# Fitting a nanobody to a helical face of the TNT 1-94 Pol polyprotein

The chemical problem at this site is that greasy and charged groups sit side by side. Leucine, valine and isoleucine share a largely helical surface with lysines and other polar residues, so a binder has to cover hydrocarbon without leaving polar groups stranded. The target comes from the retrovirus-related Pol polyprotein of transposon TNT 1-94 in Triticinae, and the binder is a nanobody. Every structure and every effect on binding here is a computational judgment of a modelled interface, with nothing measured.

Target sequence: MALRSKLDDIKKLDSSAITYFNKIKVLADTLTSIGRPLSDEEFASYVIKGLDAEYDNLAEAVHNAKPPLPPHELFSRLLFTEQRIEA

Starting nanobody: QVQLVESGGGLVQAGGSLRLSCAASGYISSIYVIGWYRQAPGKERELVAGIITEDDFTYYADSVKGRFTISRDNAKNTVYLQMNSLKPEDTAVYYCAAPLSDGDYEKYWGQGTQVTVSS

Predicted complex (target, then binder):
Amino acid sequence: MALRSKLDDIKKLDSSAITYFNKIKVLADTLTSIGRPLSDEEFASYVIKGLDAEYDNLAEAVHNAKPPLPPHELFSRLLFTEQRIEA
Amino acid sequence: QVQLVESGGGLVQAGGSLRLSCAASGYISSIYVIGWYRQAPGKERELVAGIITEDDFTYYADSVKGRFTISRDNAKNTVYLQMNSLKPEDTAVYYCAAPLSDGDYEKYWGQGTQVTVSS
């Protein structure tokens, strides 16, 4: 419960995609260690929720993915999107 | 690389208190979260408490909430676990550890510090 509340509060803002993703991944792994793992859909939702409007196209793609993107694919897309935004 | 070393365990009667220390040998700020874990004989290692180094946000296992407090002294590069109202079921070896993104978390368990609570 407290960890899910913290996950809702994490925002990317000025941090790199690597730093941002790892913060969420660490807390997700902590939830797994206590027997309360996130589904791929839940994990992706936390990642998308902390992104600003420049990432709206990524957020739409993630919401439409069937099946939900696994974390490694989500990371790759987040990294790619960040690079395009910063260009 | 940060190394974490536990201390402060001992024998205490039920209802008593102990304070455990987790000393870091390196930049504690390079670690996002530090946790206390425990393992009783014949049981799996379980989370007790954790602290996020960015903002000192804390979280606890339900079994210890209200009785244990995790805190950090950045100047001393140390994380503490204050354990109050101890019960015999708190008897375990206590470890501090830092989870890392690719599972290094599980590979850096130290020797731990024994806490024994007599009834």

Numbering runs sequentially along each chain, without an antibody numbering scheme. Each candidate is built on and compared with the working design, meaning the best one so far.

## Y32D

Y32D is predicted to make binding much weaker. The binder's Y32, in CDR1, lies against target K23, V26 and L27, and with aspartate the complex has no reliable placement. A short, charged side chain is probably a poor cover for this hydrocarbon patch, even with a lysine nearby.

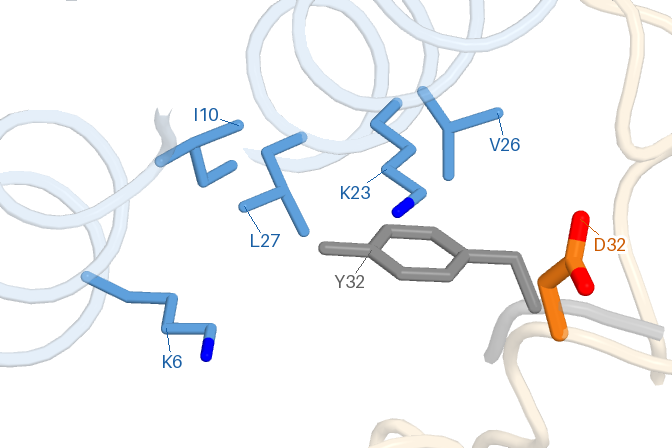
Y32D on the earlier pose near target K23, V26 and L27, with the old side chain gray, the new one orange and target residues blue. Dashes in these pictures mark polar contacts in a single prediction; the description keeps to bonds found in a majority of the models.

## Y32E

The calculations indicate that Y32E strongly disfavors complex formation. Glutamate reaches one carbon farther than aspartate, yet the binding mode is again uncertain. Extra length apparently cannot replace the ring's broad surface against target V26 and L27.

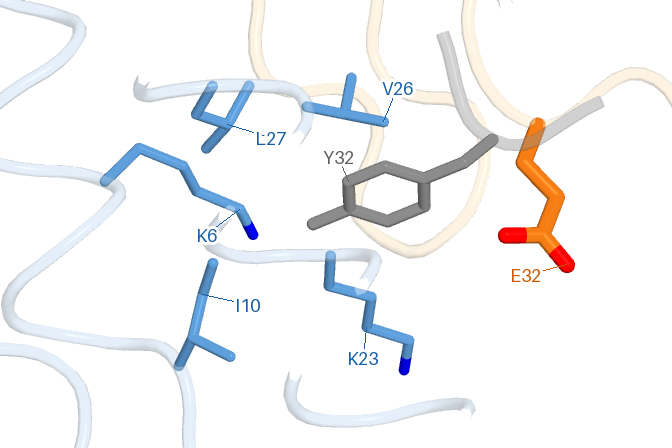
Y32E on the earlier pose near target K23, V26 and L27.

## F57G

The F57G substitution greatly reduces predicted affinity. The binder's F57, in CDR2, rests on target A2 and K6, and the glycine variant cannot be docked with confidence. Lysine's hydrocarbon stem makes a good partner for a ring, so removing the ring plausibly costs packing while also loosening the backbone.

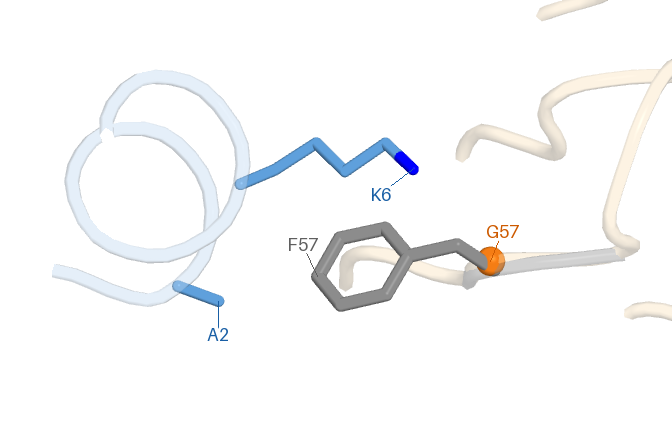
F57G on the earlier pose beside target A2 and K6.

## E54K, F57D and P99W

In this triple variant, modelled recognition is far poorer, and no dependable pose emerges. The binder's E54 in CDR2 normally forms a salt bridge with target K23, where lysine would put like charges together. F57D removes the ring, and tryptophan adds considerable bulk where P99 of CDR3 meets target V26. Any of these could be responsible.

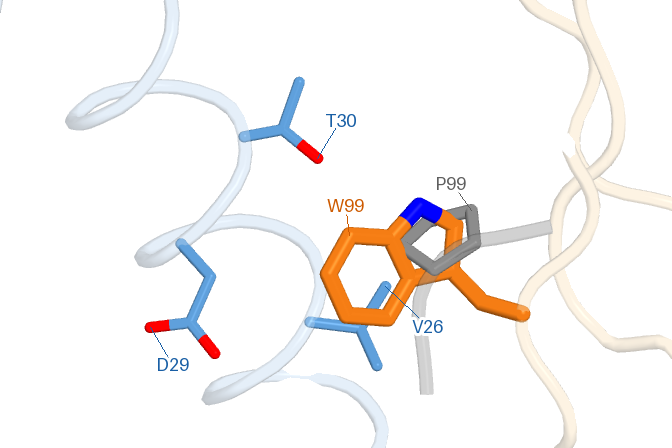
P99W on the earlier pose near target V26, D29 and T30.

## E54L and S101P

Together, E54L and S101P are expected to make binding much weaker. Leucine cannot form the salt bridge to target K23. Proline constrains CDR3 at S101, which only grazes target N22, K25 and D29. The pose is unresolved, and the two effects cannot be separated.

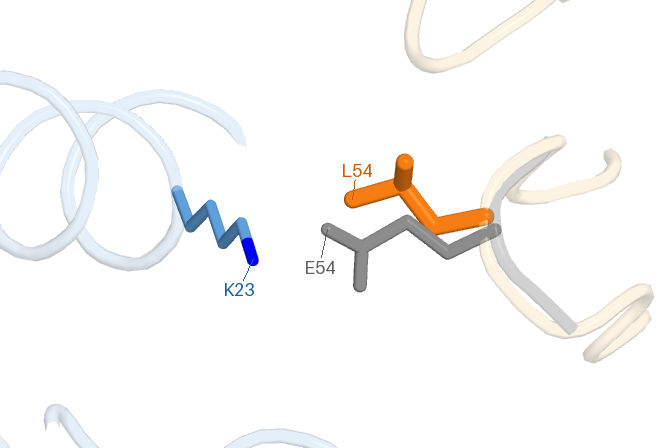
E54L on the earlier pose beside target K23.

## Y59R

By calculation, Y59R heavily disfavors the complex. The binder's Y59, in CDR2, sits against target L3 and T30, while the arginine variant finds no convincing orientation. A flexible cation likely suits that uncharged surface less well than an aromatic ring does.

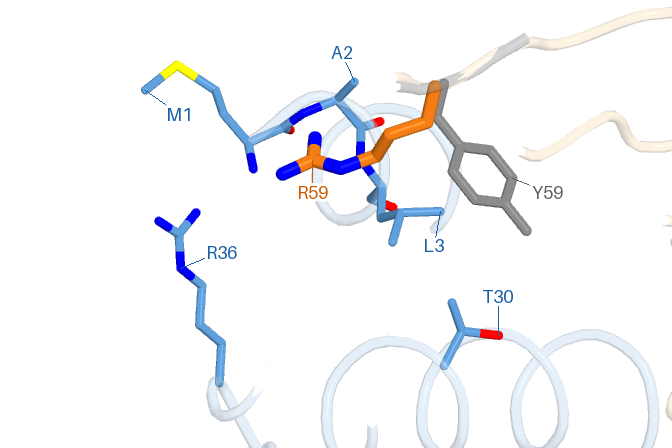
Y59R on the earlier pose near target L3, T30 and R36.

## P99G

The P99G substitution reduces predicted affinity, though less severely than the preceding changes. Glycine has no side chain to take over proline's contact with target V26, and the pose becomes uncertain. Lost packing or a floppier CDR3 could explain it.

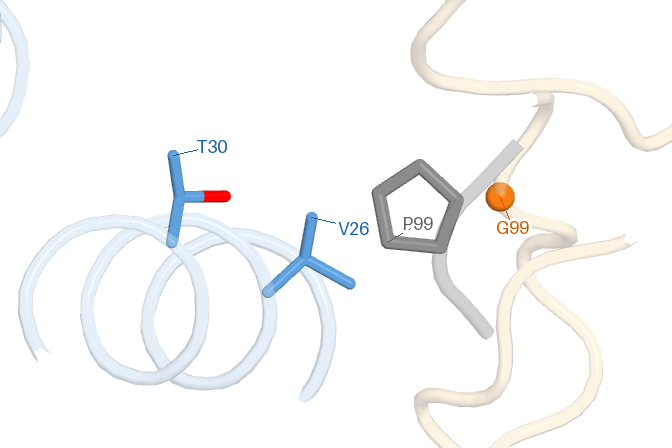
P99G on the earlier pose near target V26 and T30.

## S101L

In the S101L variant, predicted recognition is better, and this becomes the working design. Where serine made only glancing contact, leucine packs against target T19, N22 and K23, and its backbone hydrogen bonds to N22.

The whole pose also shifts. The binder's Y105 in CDR3 now meets target N22, K25 and V26, while Y32 leaves target L27 and framework L47 leaves target I34. The gain may therefore reflect a reseated CDR3 as much as the added hydrocarbon.

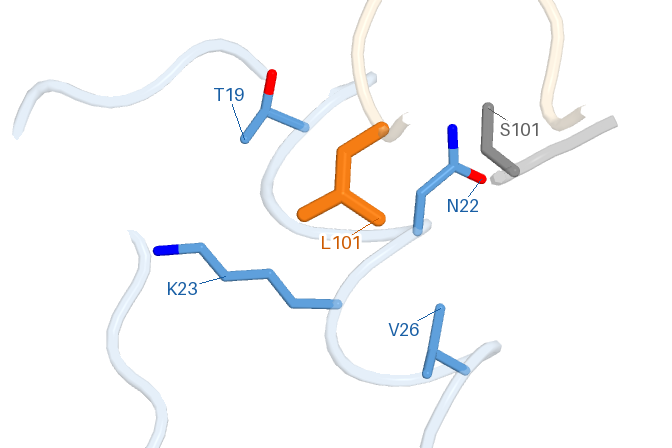
S101L near target T19, N22, K23 and V26, with the old binder laid onto the new pose.

## Y32L and Y59T

Y32L with Y59T makes computed binding much weaker and leaves the orientation in doubt. In the working design, Y32 touches target K23, and Y59 covers target L3 and T30. Both replacements trade a ring for something smaller, so reduced coverage is a likely cause, though neither is tested alone.

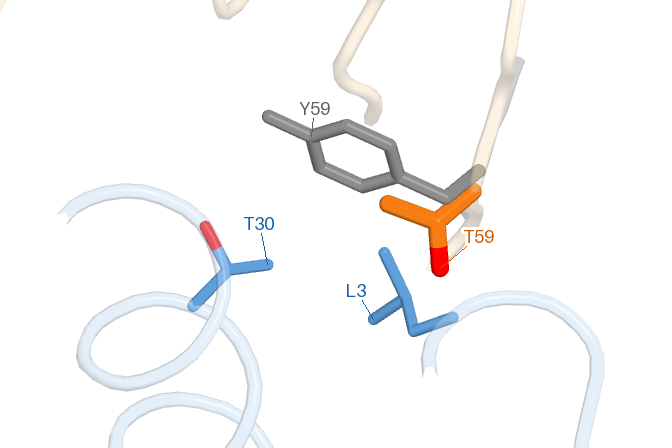
Y59T on the earlier pose beside target L3 and T30.

## D55F, L101V and Y105E

The calculations indicate that this combination strongly disfavors association, with no trustworthy pose. D55F removes a CDR2 salt bridge to target K6, and L101V shortens the side chain against T19, N22 and K23. The binder's Y105 packs on target N22, K25 and V26 and hydrogen bonds to D29, so glutamate there could face both a greasy surface and a like charge. The blame cannot be assigned to any one substitution.

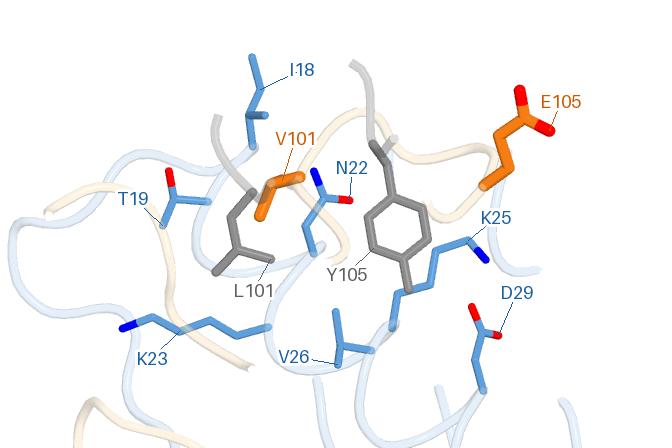
Y105E and L101V on the earlier pose near target N22, K23, K25, V26 and D29.

## Y32F and Y105L

The Y32F and Y105L substitutions enhance predicted affinity, and both are carried forward. F32 covers target K23, V26 and L27, whereas tyrosine had been touching only K23. L105 keeps the packing on target N22, K25 and V26 but gives up the hydrogen bond to D29. The binder's G103 in CDR3 also gains a backbone hydrogen bond to target N22.

Neither tyrosine hydroxyl seems essential. Nonpolar side chains may settle more easily around target V26, although the credit belongs to the pair.

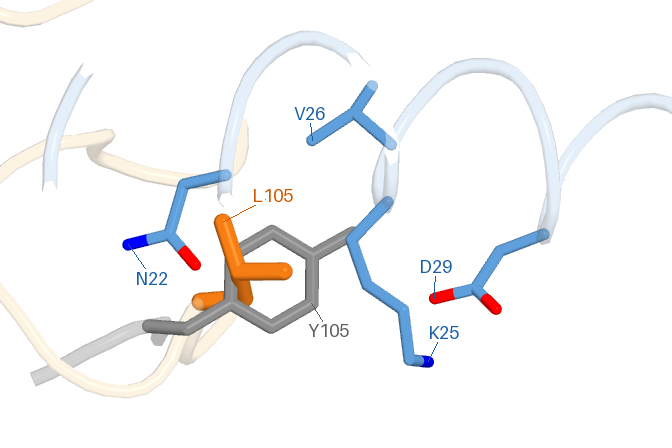
Y105L beside target N22, K25, V26 and D29.

## E54M

In the E54M variant, modelled recognition is far poorer. Glutamate's salt bridge to target K23 disappears, and methionine merely brushes K6. Because this substitution comes alone, it is good evidence that the acid matters, and it offers a possible explanation for the earlier candidates containing E54K and E54L.

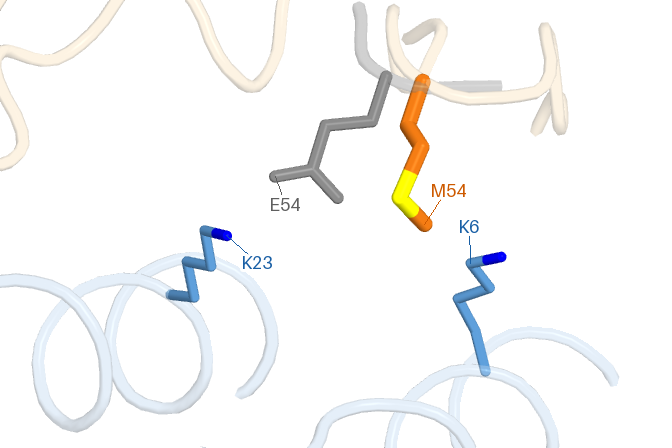
E54M near target K6 and K23.

## L105M

L105M is predicted to make binding about the same, so leucine stays. Methionine keeps contact with target N22 and V26 but not K25. This suggests that the position accepts more than one nonpolar shape, and that touching K25 adds little.

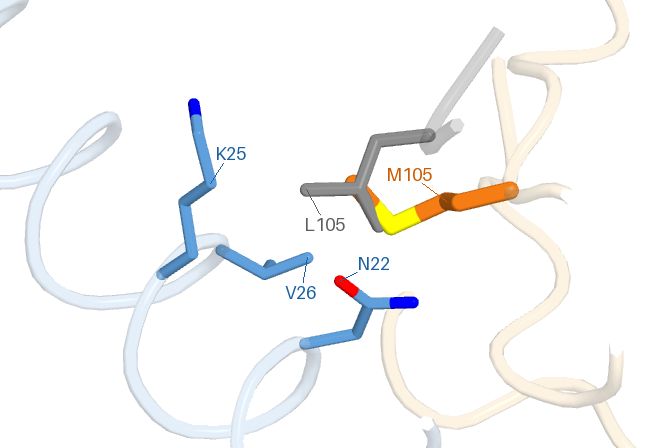
L105M beside target N22, K25 and V26.

## F32L, P99T and G103S

Calculation indicates that these three substitutions greatly disfavor the complex. L32 still meets target K23 and V26 but no longer reaches L27. T99 loses the contact with V26, and S103 loses the backbone hydrogen bond to N22. The binder's V33 (CDR1) and I52 (CDR2) also come away from target V26 and L27, respectively. The central packing seems to loosen as a whole, with no single cause isolated.

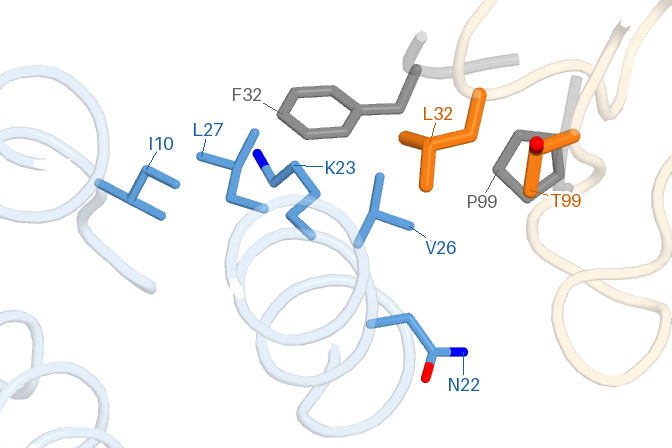
F32L and P99T near target N22, K23, V26 and L27.

## S29F, F57S and L101A

These substitutions sharply reduce expected affinity, and the model cannot settle on a pose. The binder's S29 in CDR1 has no persistent target contact to lose. F57S removes the ring from target A2 and K6, echoing F57G, while L101A trims the side chain against N22 and K23. Lost packing is plausible, but an effect of F29 cannot be excluded.

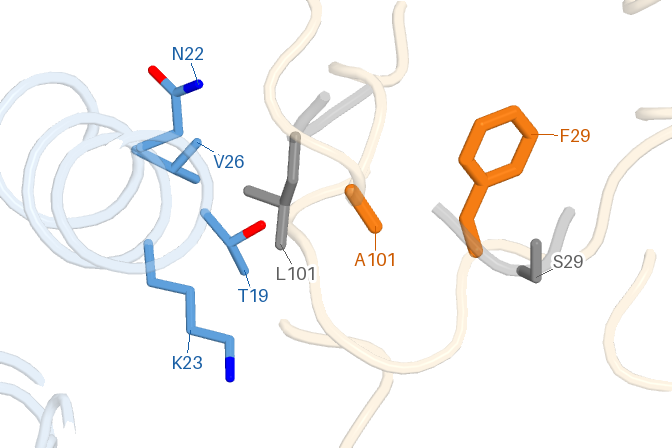
L101A and S29F, shown with target T19, N22, K23 and V26.

## I52Q and L101T

In this double variant, predicted recognition is much poorer, with no well-defined placement. The binder's I52 packs against target K6 and L27, and L101 against N22 and K23. Both replacements bring polar groups into contacts made by hydrocarbon, which may cost more in shed water than they return.

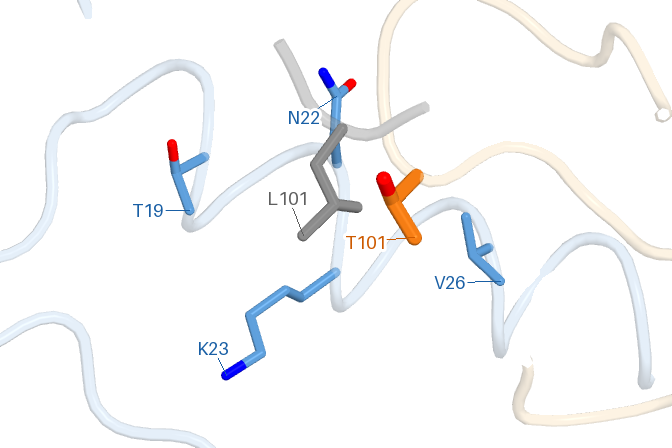
L101T near target T19, N22, K23 and V26.

## Y59E and G103P

Y59E with G103P makes modelled binding far weaker, and the pose is unreliable. Glutamate puts a charge where the ring covered target L3 and T30. Proline restricts the backbone and lacks an amide hydrogen, so it could disrupt the hydrogen bond between position 103 and target N22. Either change might be enough.

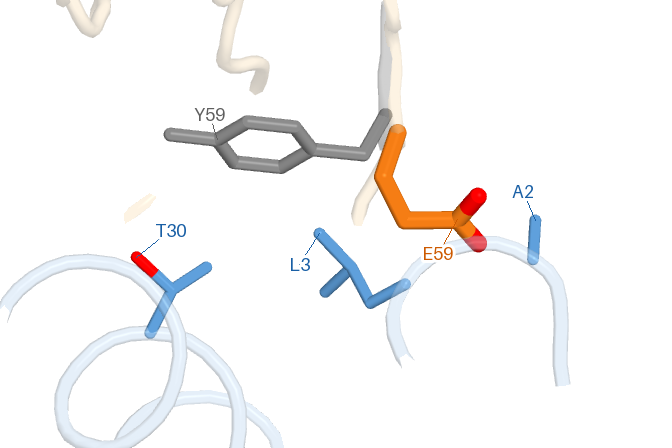
Y59E on the earlier pose near target A2, L3 and T30.

## P99A, L101V and D104P

The calculations indicate that this CDR3 combination favors complex formation, and all three substitutions are kept. A99 still touches target V26, and V101 preserves both the packing on N22 and K23 and the backbone hydrogen bond to N22. P104 only skims N22, replacing an aspartate with no stable contact. Elsewhere, the binder's D102 gains a hydrogen bond to target T19, and L47 returns to target I34.

The new proline may help shape the loop, but the individual contributions are unknown. L101V also appeared alongside D55F and Y105E, a reminder that a poor combination does not rule out each of its members.

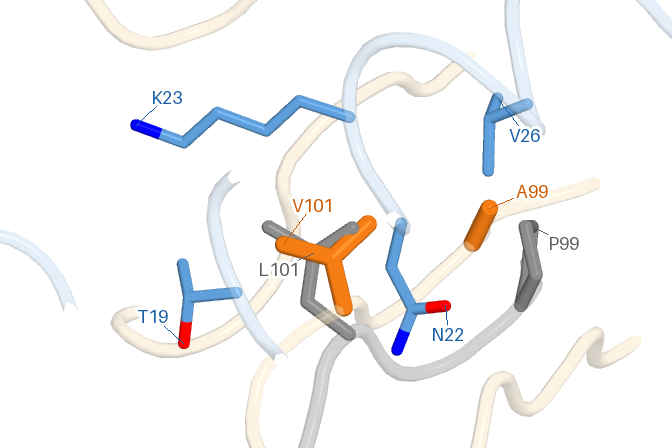
L101V and P99A near target T19, N22, K23 and V26.

## What this target wants from a binder

The best design overall carries Y32F, P99A, S101V, D104P and Y105L. Its interface is modelled with confidence, and its predicted binding is far better than that of the starting nanobody.

Final nanobody: QVQLVESGGGLVQAGGSLRLSCAASGYISSIFVIGWYRQAPGKERELVAGIITEDDFTYYADSVKGRFTISRDNAKNTVYLQMNSLKPEDTAVYYCAAALVDGPLEKYWGQGTQVTVSS

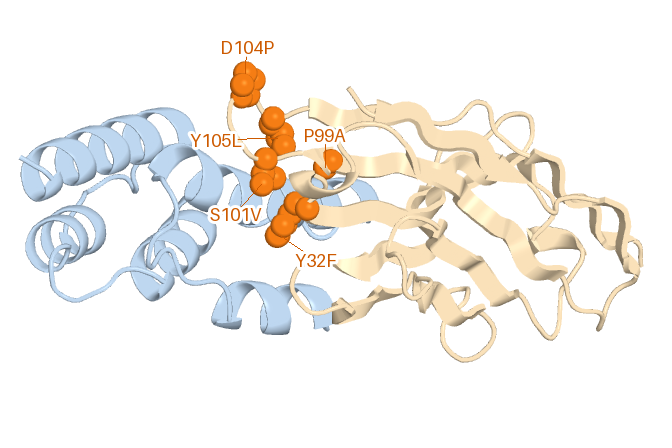
The final complex, with the target pale blue, the binder pale orange and side chains that differ from the start as orange spheres.

The predictions favor aromatic rings at three binder positions: F32 against target K23 and L27, F57 against A2 and K6, and Y59 against L3 and T30. They also favor keeping the acids that pair with the target's lysines, E54 with K23 and D55 with K6, with firmer evidence for E54. The binder's I52 and L47 add nonpolar contacts with target L27 and I34, though neither is tested alone.

In CDR3, the predictions favor alanine or proline at 99, leucine or valine at 101, and leucine or methionine at 105, together covering target N22, K23 and V26. The best design also uses backbone hydrogen bonds from V101 and G103 to target N22, a hydrogen bond from D102 to target T19, and proline at 104.

On the same computed evidence, avoid acids at 32, arginine at 59, glycine at 57 or 99, and loss of the charge at 54. Polar residues at 52 and replacements for G103 are suspect too, but they appear only in combinations.